Engineer: The target is a bacterial CCA-adding enzyme C-terminal domain-containing protein, possibly just one domain of it.

Target sequence: MRLSGDLRDYLMKLTRLHLRPIALAGEGVTDSAVRRLMREAGEDVDDLMILCRADITTKQVARQARYMANFERVEVLMADVMVRDEMRAFQSPVRGDEIMAVCGIEPGPVVGRLKTAIEEAILEGQIENTHAAALAYLHEIKDGIINAGD

Starting minibinder, 73 residues: SSPAERAEFITELPGKLRQLADEWAAAEAAGTGTLDEVIDRVFAGDNPHLRRAGRQLKRMPDHDVQEILAGLQ

The predicted pose of the binder on its target:
Amino acid sequence: MRLSGDLRDYLMKLTRLHLRPIALAGEGVTDSAVRRLMREAGEDVDDLMILCRADITTKQVARQARYMANFERVEVLMADVMVRDEMRAFQSPVRGDEIMAVCGIEPGPVVGRLKTAIEEAILEGQIENTHAAALAYLHEIKDGIINAGD
Amino acid sequence: SSPAERAEFITELPGKLRQLADEWAAAEAAGTGTLDEVIDRVFAGDNPHLRRAGRQLKRMPDHDVQEILAGLQ
Repeated sequence: MRLSGDLRDYLMKLTRLHLRPIALAGEGVTDSAVRRLMREAGEDVDDLMILCRADITTKQVARQARYMANFERVEVLMADVMVRDEMRAFQSPVRGDEIMAVCGIEPGPVVGRLKTAIEEAILEGQIENTHAAALAYLHEIKDGIINAGD
Repeated sequence: SSPAERAEFITELPGKLRQLADEWAAAEAAGTGTLDEVIDRVFAGDNPHLRRAGRQLKRMPDHDVQEILAGLQ
């Protein structure tokens, strides 16, 4: 696991960062502040968030609710940033012009629906992000979507 | 190692490091024991990740351990 080779750096990194999530949660916490935290935490971001949540429970009871609310605000924004970055980086292995050629259809909303269906299947892990898997899936779904659009 | 043992380790780590800081400060003030002995006591137990963390802390230069402990205070 991530703990086996470089535990010193892991402990120092997480200790240095462990207060950052609740400190960022002022009004106006931004995508850039969250992205910087994610970059500094690197592959340890999930562990950092677990550790920060656990650390809040060791604080004085009067402060725990405020710290937890701050932490959860950052957690939500971080999840939103991750999803948006994943969607922005994602590129479908099958283009619209190929969908038109394979299905024998003209440009229009049906091409968009087919492309979206393929992209959702890849993102949900139903098919692999490869050209071959996407084409096989296109053939499975094309008649249903084309005919429904009529 | 199991996902449950890793999750337990991460969850307990802040408390264990605070315990280490407190016990070492007390031992240092009393002039008794060594940092390694306090580490061994605090990180004892059945969780293999906690035991490994204790072994790694003993291998680190003292100033790195002190930086970790200071970051929690």

What does the site look like?

Analyst: It is mostly helical. The target offers hydrophobic side chains at M1, L3, L7, L11, M12, I50 and L51, among polar and charged ones such as R8, T15, R16, H18, D47, D55 and K59. Nothing here is measured in a lab: structures and outcomes alike are computed predictions.

Engineer: What comes of the binder replacements F9Y in helix 1 and R52H in helix 3?

Analyst: Computed binding stays about level, so the starting design remains the current lead. One replacement adds a hydroxyl and the other trades a long cation for a ring, but neither design has a reliable pose from which to read contacts.

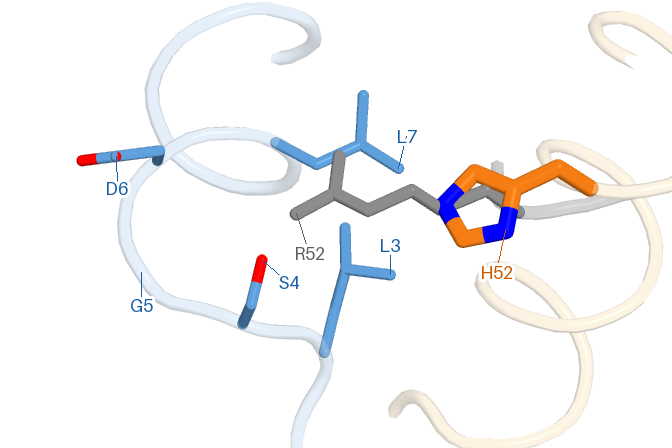
R52H near target L3, S4, G5, D6 and L7, with the old side chain gray, the new one orange and target residues blue. Only one of the repeated predictions is pictured each time, with dashes for its possible hydrogen bonds; a bond that most other predictions lack is treated as absent in the text.

Engineer: And I68T, in helix 4?

Analyst: The calculation disfavors it, and I68 stays. Threonine is smaller and more polar than isoleucine, so lost hydrophobic surface may matter, though the binder's placement is uncertain before and after.

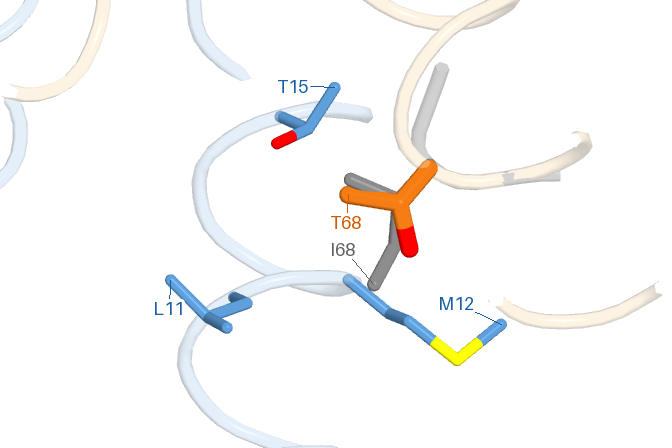
I68T beside target L11, M12 and T15.

Engineer: What does R52H do alone?

Analyst: It makes no real difference by the score and is not kept. The histidine only grazes target L3 and L7, which suggests it adds little to the interface.

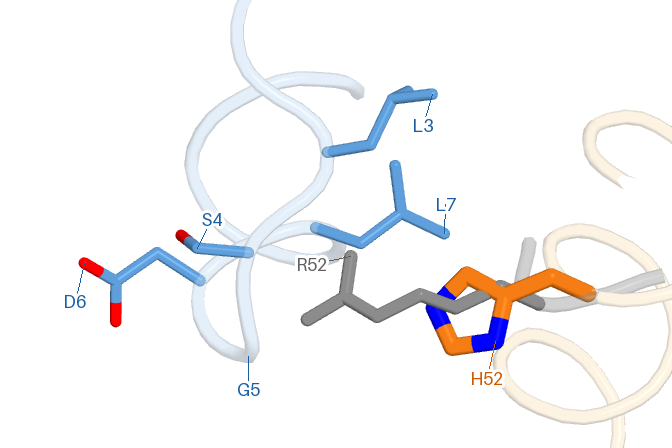
R52H with the target stretch from L3 to L7.

Engineer: How about L57W in helix 3, M60F in the following loop and L72A in helix 4?

Analyst: Computed binding goes down, and the candidate is dropped. Two side chains become bulky aromatics while a third shrinks. With no dependable pose, the loss cannot be traced to any one of them.

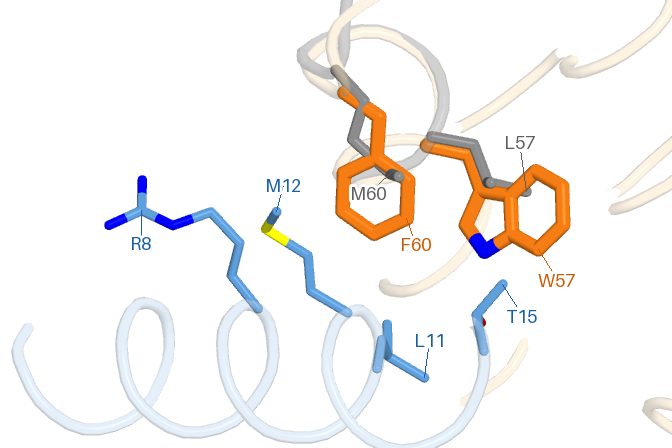
M60F and L57W near target R8, L11, M12 and T15, with the old binder laid onto the new pose.

Engineer: R18E reverses a charge in helix 1. How does it fare?

Analyst: The prediction is essentially unchanged, so R18 remains. The glutamate makes only glancing contact with target T58, apparently too little to matter.

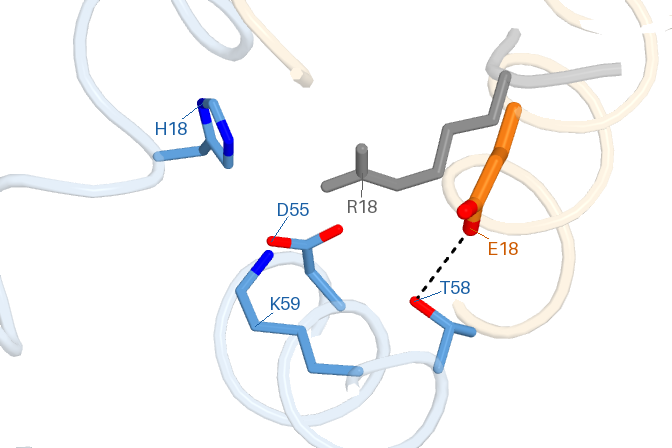
R18E near target H18, D55, T58 and K59.

Engineer: What about R6F in helix 1 with R52Y in helix 3?

Analyst: That candidate is inferior by the score and is set aside. Two positive side chains give way to aromatic rings, but the pose is unresolved, so contacts offer no explanation.

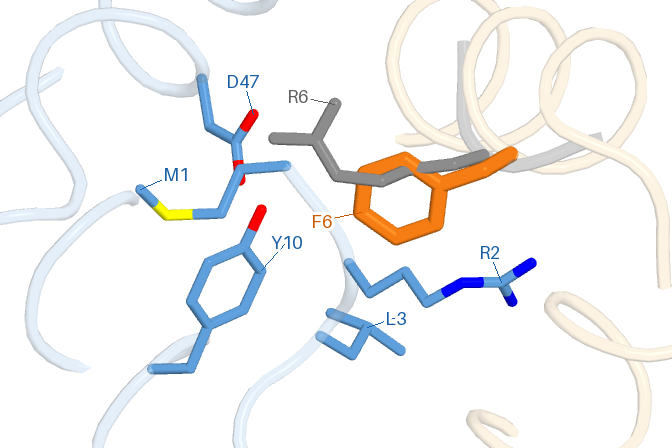
R6F among target M1, R2, L3, Y10 and D47.

Engineer: And Q56V, M60R and D64R, running from helix 3 through the loop into helix 4?

Analyst: Together they are predicted to diminish binding, and none is kept. The added positive charge might suit a site bearing target R8 poorly, but without a trustworthy pose that is conjecture.

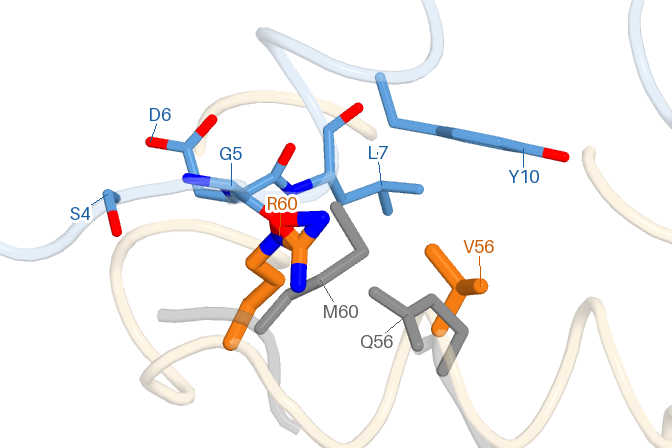
M60R and Q56V near target S4, G5, D6, L7 and Y10, with the old binder laid onto the new pose.

Engineer: What happens with G71Q, in helix 4?

Analyst: Computed binding goes up sharply, and this candidate becomes the current lead. The binder now takes a well-defined position, with Q71 resting against target R16 and hydrogen bonding to its backbone. Glycine has no side chain to offer there. Glutamine also favors a helix more than glycine does, so a steadier helix 4 may contribute.

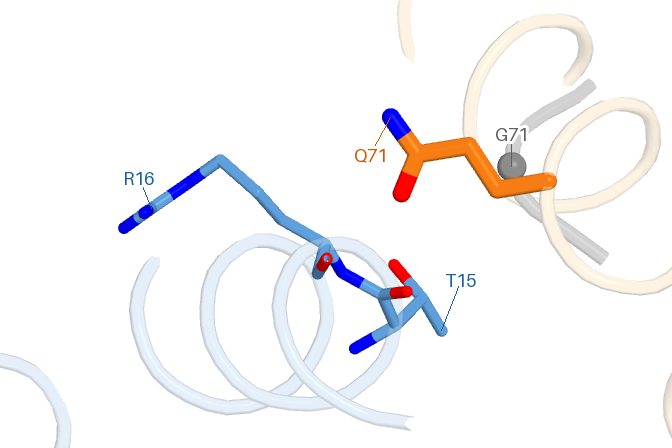
G71Q beside target T15 and R16.

Engineer: On that background, what do I10V and K16A in helix 1 do?

Analyst: The calculation favors the pair, and both carry forward. V10 sits against target D47, I50 and L51 just as isoleucine does, while binder position 16 has no lasting contact either way. Elsewhere, binder M60 gains contact with target L7, D64 with R8, and Q71 hydrogen bonds to the target's M12 backbone. Binder R52, Q56 and L57 each lose a contact. The binder seems to settle differently, but neither replacement can be credited alone.

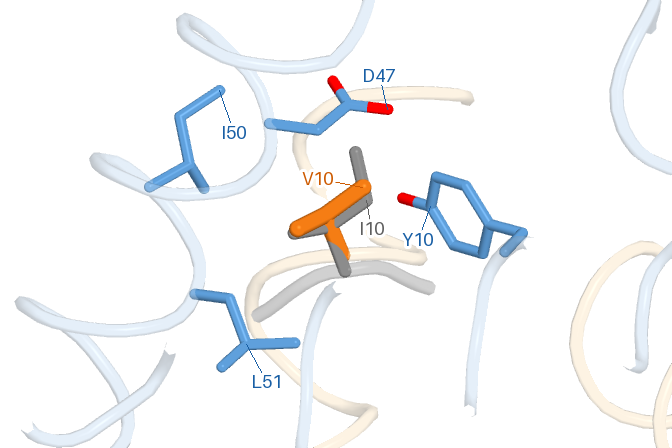
I10V with target Y10, D47, I50 and L51.

Engineer: How about A4E and P14A in helix 1, plus R55E in helix 3?

Analyst: They are predicted to boost binding, and all three join the current lead. Positions 4 and 55 have no steady target contact before or after. A14 keeps proline's contact with target L51 but gives up A54 and D55. Binder R6 gains a hydrogen bond to the target's R2 backbone, and binder L17 and L57 reach target L11 and L7 respectively, while binder Q71 and L72 lose hydrogen bonds. Removing proline may regularize helix 1, though its effect is not separated from that of the glutamates.

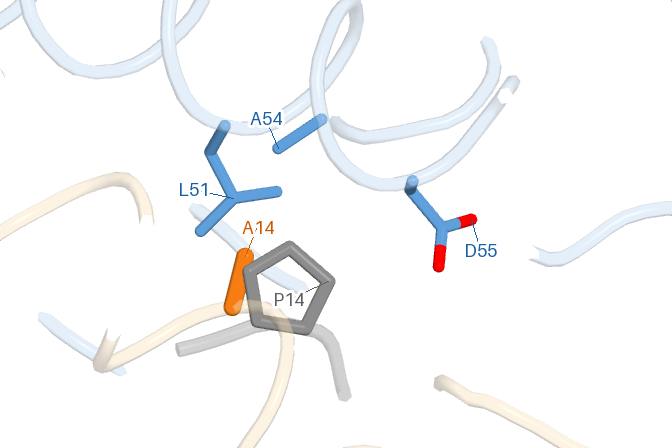
P14A near target L51, A54 and D55.

Engineer: What of Q56H, in helix 3?

Analyst: It ties with the current lead by the score, so Q56 stays. Both side chains lie against target L7. Binder L13 and L57 lose their contacts with target L11 and L7, at no evident cost.

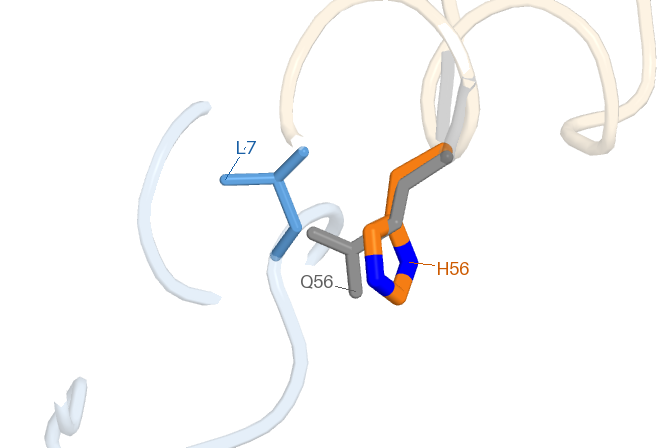
Q56H next to target L7.

Engineer: And I68E, in helix 4?

Analyst: Computed binding goes down steeply, and the replacement is rejected. I68 nestles against target L11 and M12, whereas the glutamate candidate has no reliable pose. Burying a charge on that hydrophobic patch is probably costly, and the earlier loss with threonine also fits a need for a nonpolar side chain.

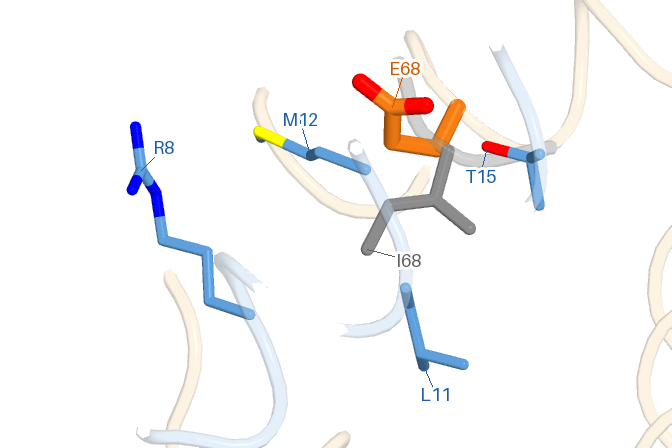
I68E near target R8, L11, M12 and T15, with the variant laid onto the earlier design's pose.

Engineer: What does M60Q do in the loop?

Analyst: The calculation has no clear preference, and M60 is retained. Methionine contacts target L7 and R8, while glutamine merely brushes R8, so that packing appears dispensable.

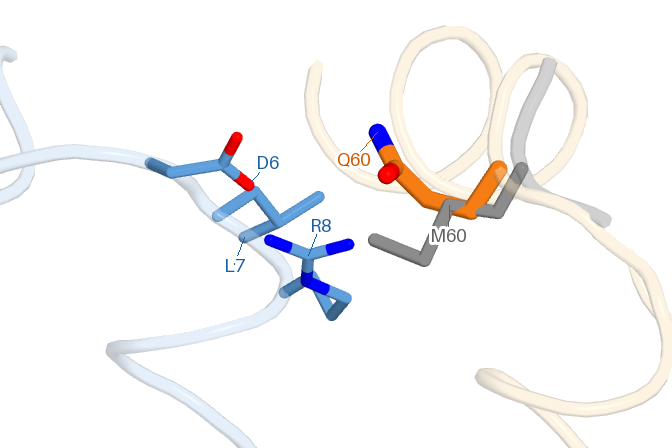
M60Q alongside target D6, L7 and R8.

Engineer: How does V10N, in helix 1, compare?

Analyst: It is far inferior by the score, so V10 stays. Valine contacts target D47, I50 and L51. Asparagine hydrogen bonds to D47 and still meets I50, but lets go of L51. Binder L13 and L17 also come off target L11, and binder R6 loses its backbone hydrogen bond. Despite some gains elsewhere, a polar group seems a poor exchange for the hydrophobic fit of valine or isoleucine.

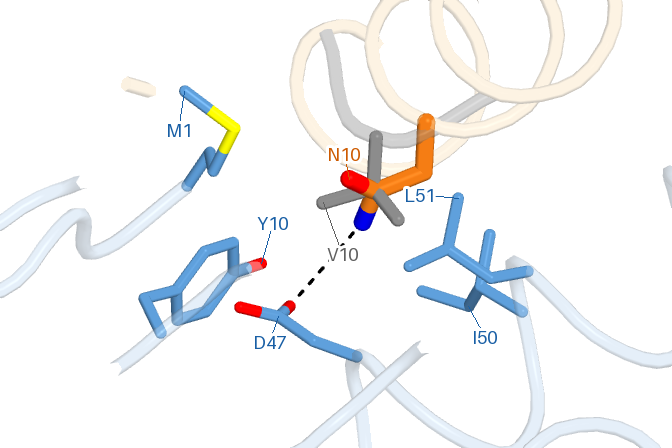
V10N among target M1, Y10, D47, I50 and L51.

Engineer: And D64S, in helix 4?

Analyst: Computed binding holds steady, and the current lead stands. Aspartate forms a salt bridge with target R8 and touches M12. Serine hydrogen bonds to R8 instead, while binder Q71 gains hydrogen bonds to target T15 and the M12 backbone. These may offset the lost charge pair.

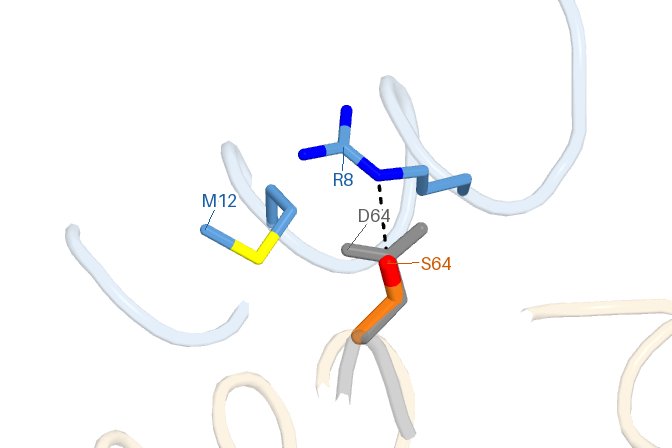
D64S with target R8 and M12.

Engineer: What about Q71L, in the same helix?

Analyst: It is neither favored nor disfavored, and Q71 remains. Leucine leans on target T15 as glutamine does, suggesting that the amide is not essential in this background.

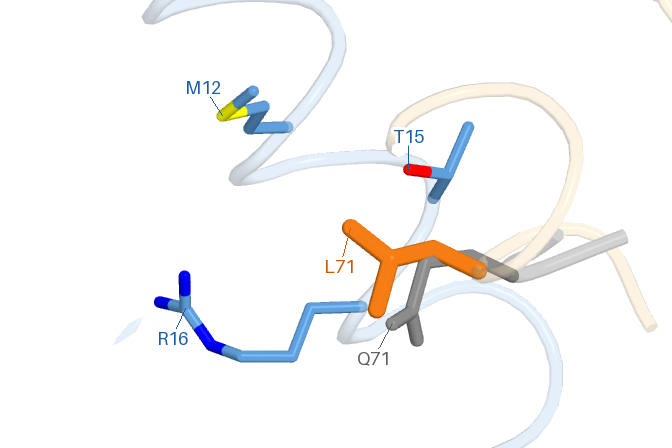
Q71L near target M12, T15 and R16.

Engineer: And A53L in helix 3 together with Q71T?

Analyst: The candidate comes out about even by the score and is not adopted. L53 makes fuller contact with target L7 than alanine does, and T71 meets target R16 as well as T15. However, binder L13 and L17 lose target L11, and binder D64 loses target M12, so gains and losses may cancel.

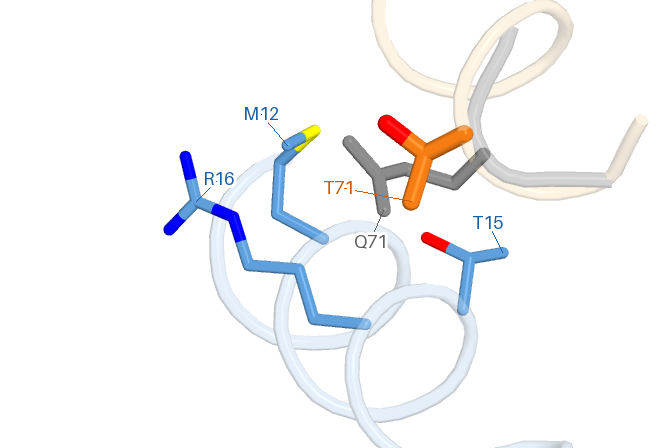
Q71T beside target M12, T15 and R16.

Engineer: What follows from R6N in helix 1 and E67R in helix 4?

Analyst: Predicted binding hardly moves, so neither is kept. R6 touches target M1, bonds to the R2 backbone and forms a salt bridge with D47, while asparagine offers only a hydrogen bond to D47. R67 meets target M12 more fully than glutamate does, and binder Q71 gains hydrogen bonds, possibly compensating.

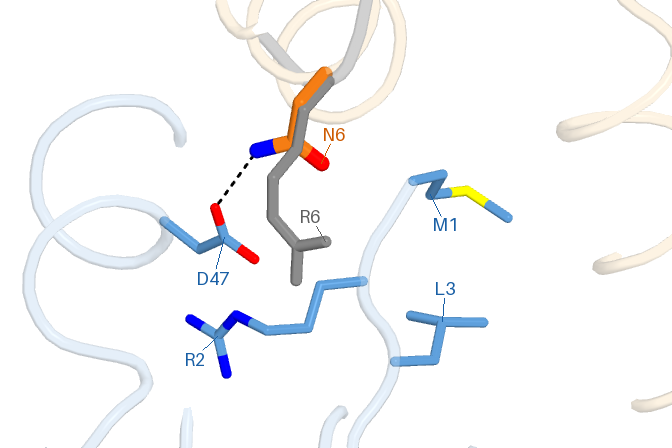
R6N with target M1, R2, L3 and D47.

Engineer: How about T11V and R18Q in helix 1, with E67L in helix 4?

Analyst: The combination is predicted to diminish binding and is discarded. Binder position 11 only skims the target either way, and L67 gains packing against target M12. Q18 gives up arginine's salt bridge with target D55, although it replaces a like-charge encounter with target K59 by a hydrogen bond. The lost bridge could matter, but it is not isolated here, and R18E is neutral in the starting design.

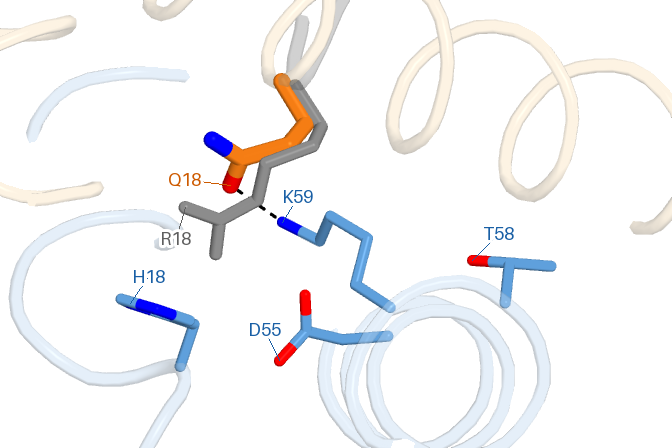
R18Q near target H18, D55, T58 and K59.

Engineer: Which design is best overall?

Analyst: The one carrying A4E, I10V, P14A, K16A, R55E and G71Q. It is far superior to the start by the score, and its interface is predicted with confidence.

Final sequence: SSPEERAEFVTELAGALRQLADEWAAAEAAGTGTLDEVIDRVFAGDNPHLRRAGEQLKRMPDHDVQEILAQLQ

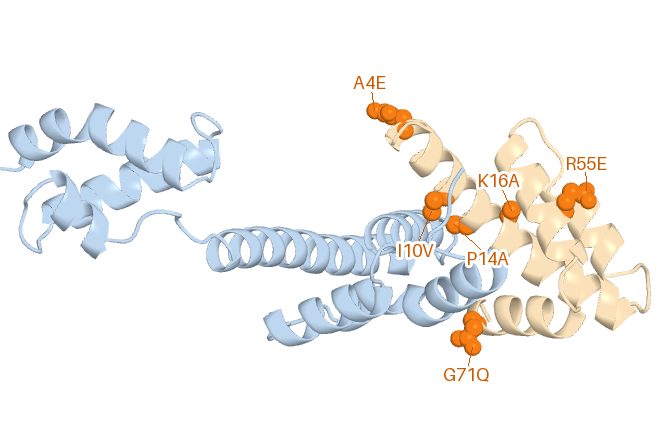
The whole final complex, with the target pale blue, the binder pale orange and side chains that differ from the start as orange spheres.

Engineer: So what does this target want from a binder?

Analyst: The predictions favor two hydrophobic anchors: valine or isoleucine at binder position 10, against target I50 and L51, and isoleucine at 68, against target L11 and M12. Binder L13, A14, L17 and L57 extend that nonpolar surface. At position 71, near target T15 and R16, they strongly favor glutamine over glycine, with leucine, or threonine alongside A53L, doing about as well later. Alanine in place of proline at 14 is favored as part of a group.

Around this core, binder R6, R18 and D64 form modelled salt bridges with target D47, D55 and R8 respectively. Neutral hydrogen bonders are tolerated at 64 and, alongside E67R, at 6, and positions 56 and 60 also accept alternatives. Above all, the predictions argue against polar or charged side chains at the anchors, even when one offers a new hydrogen bond.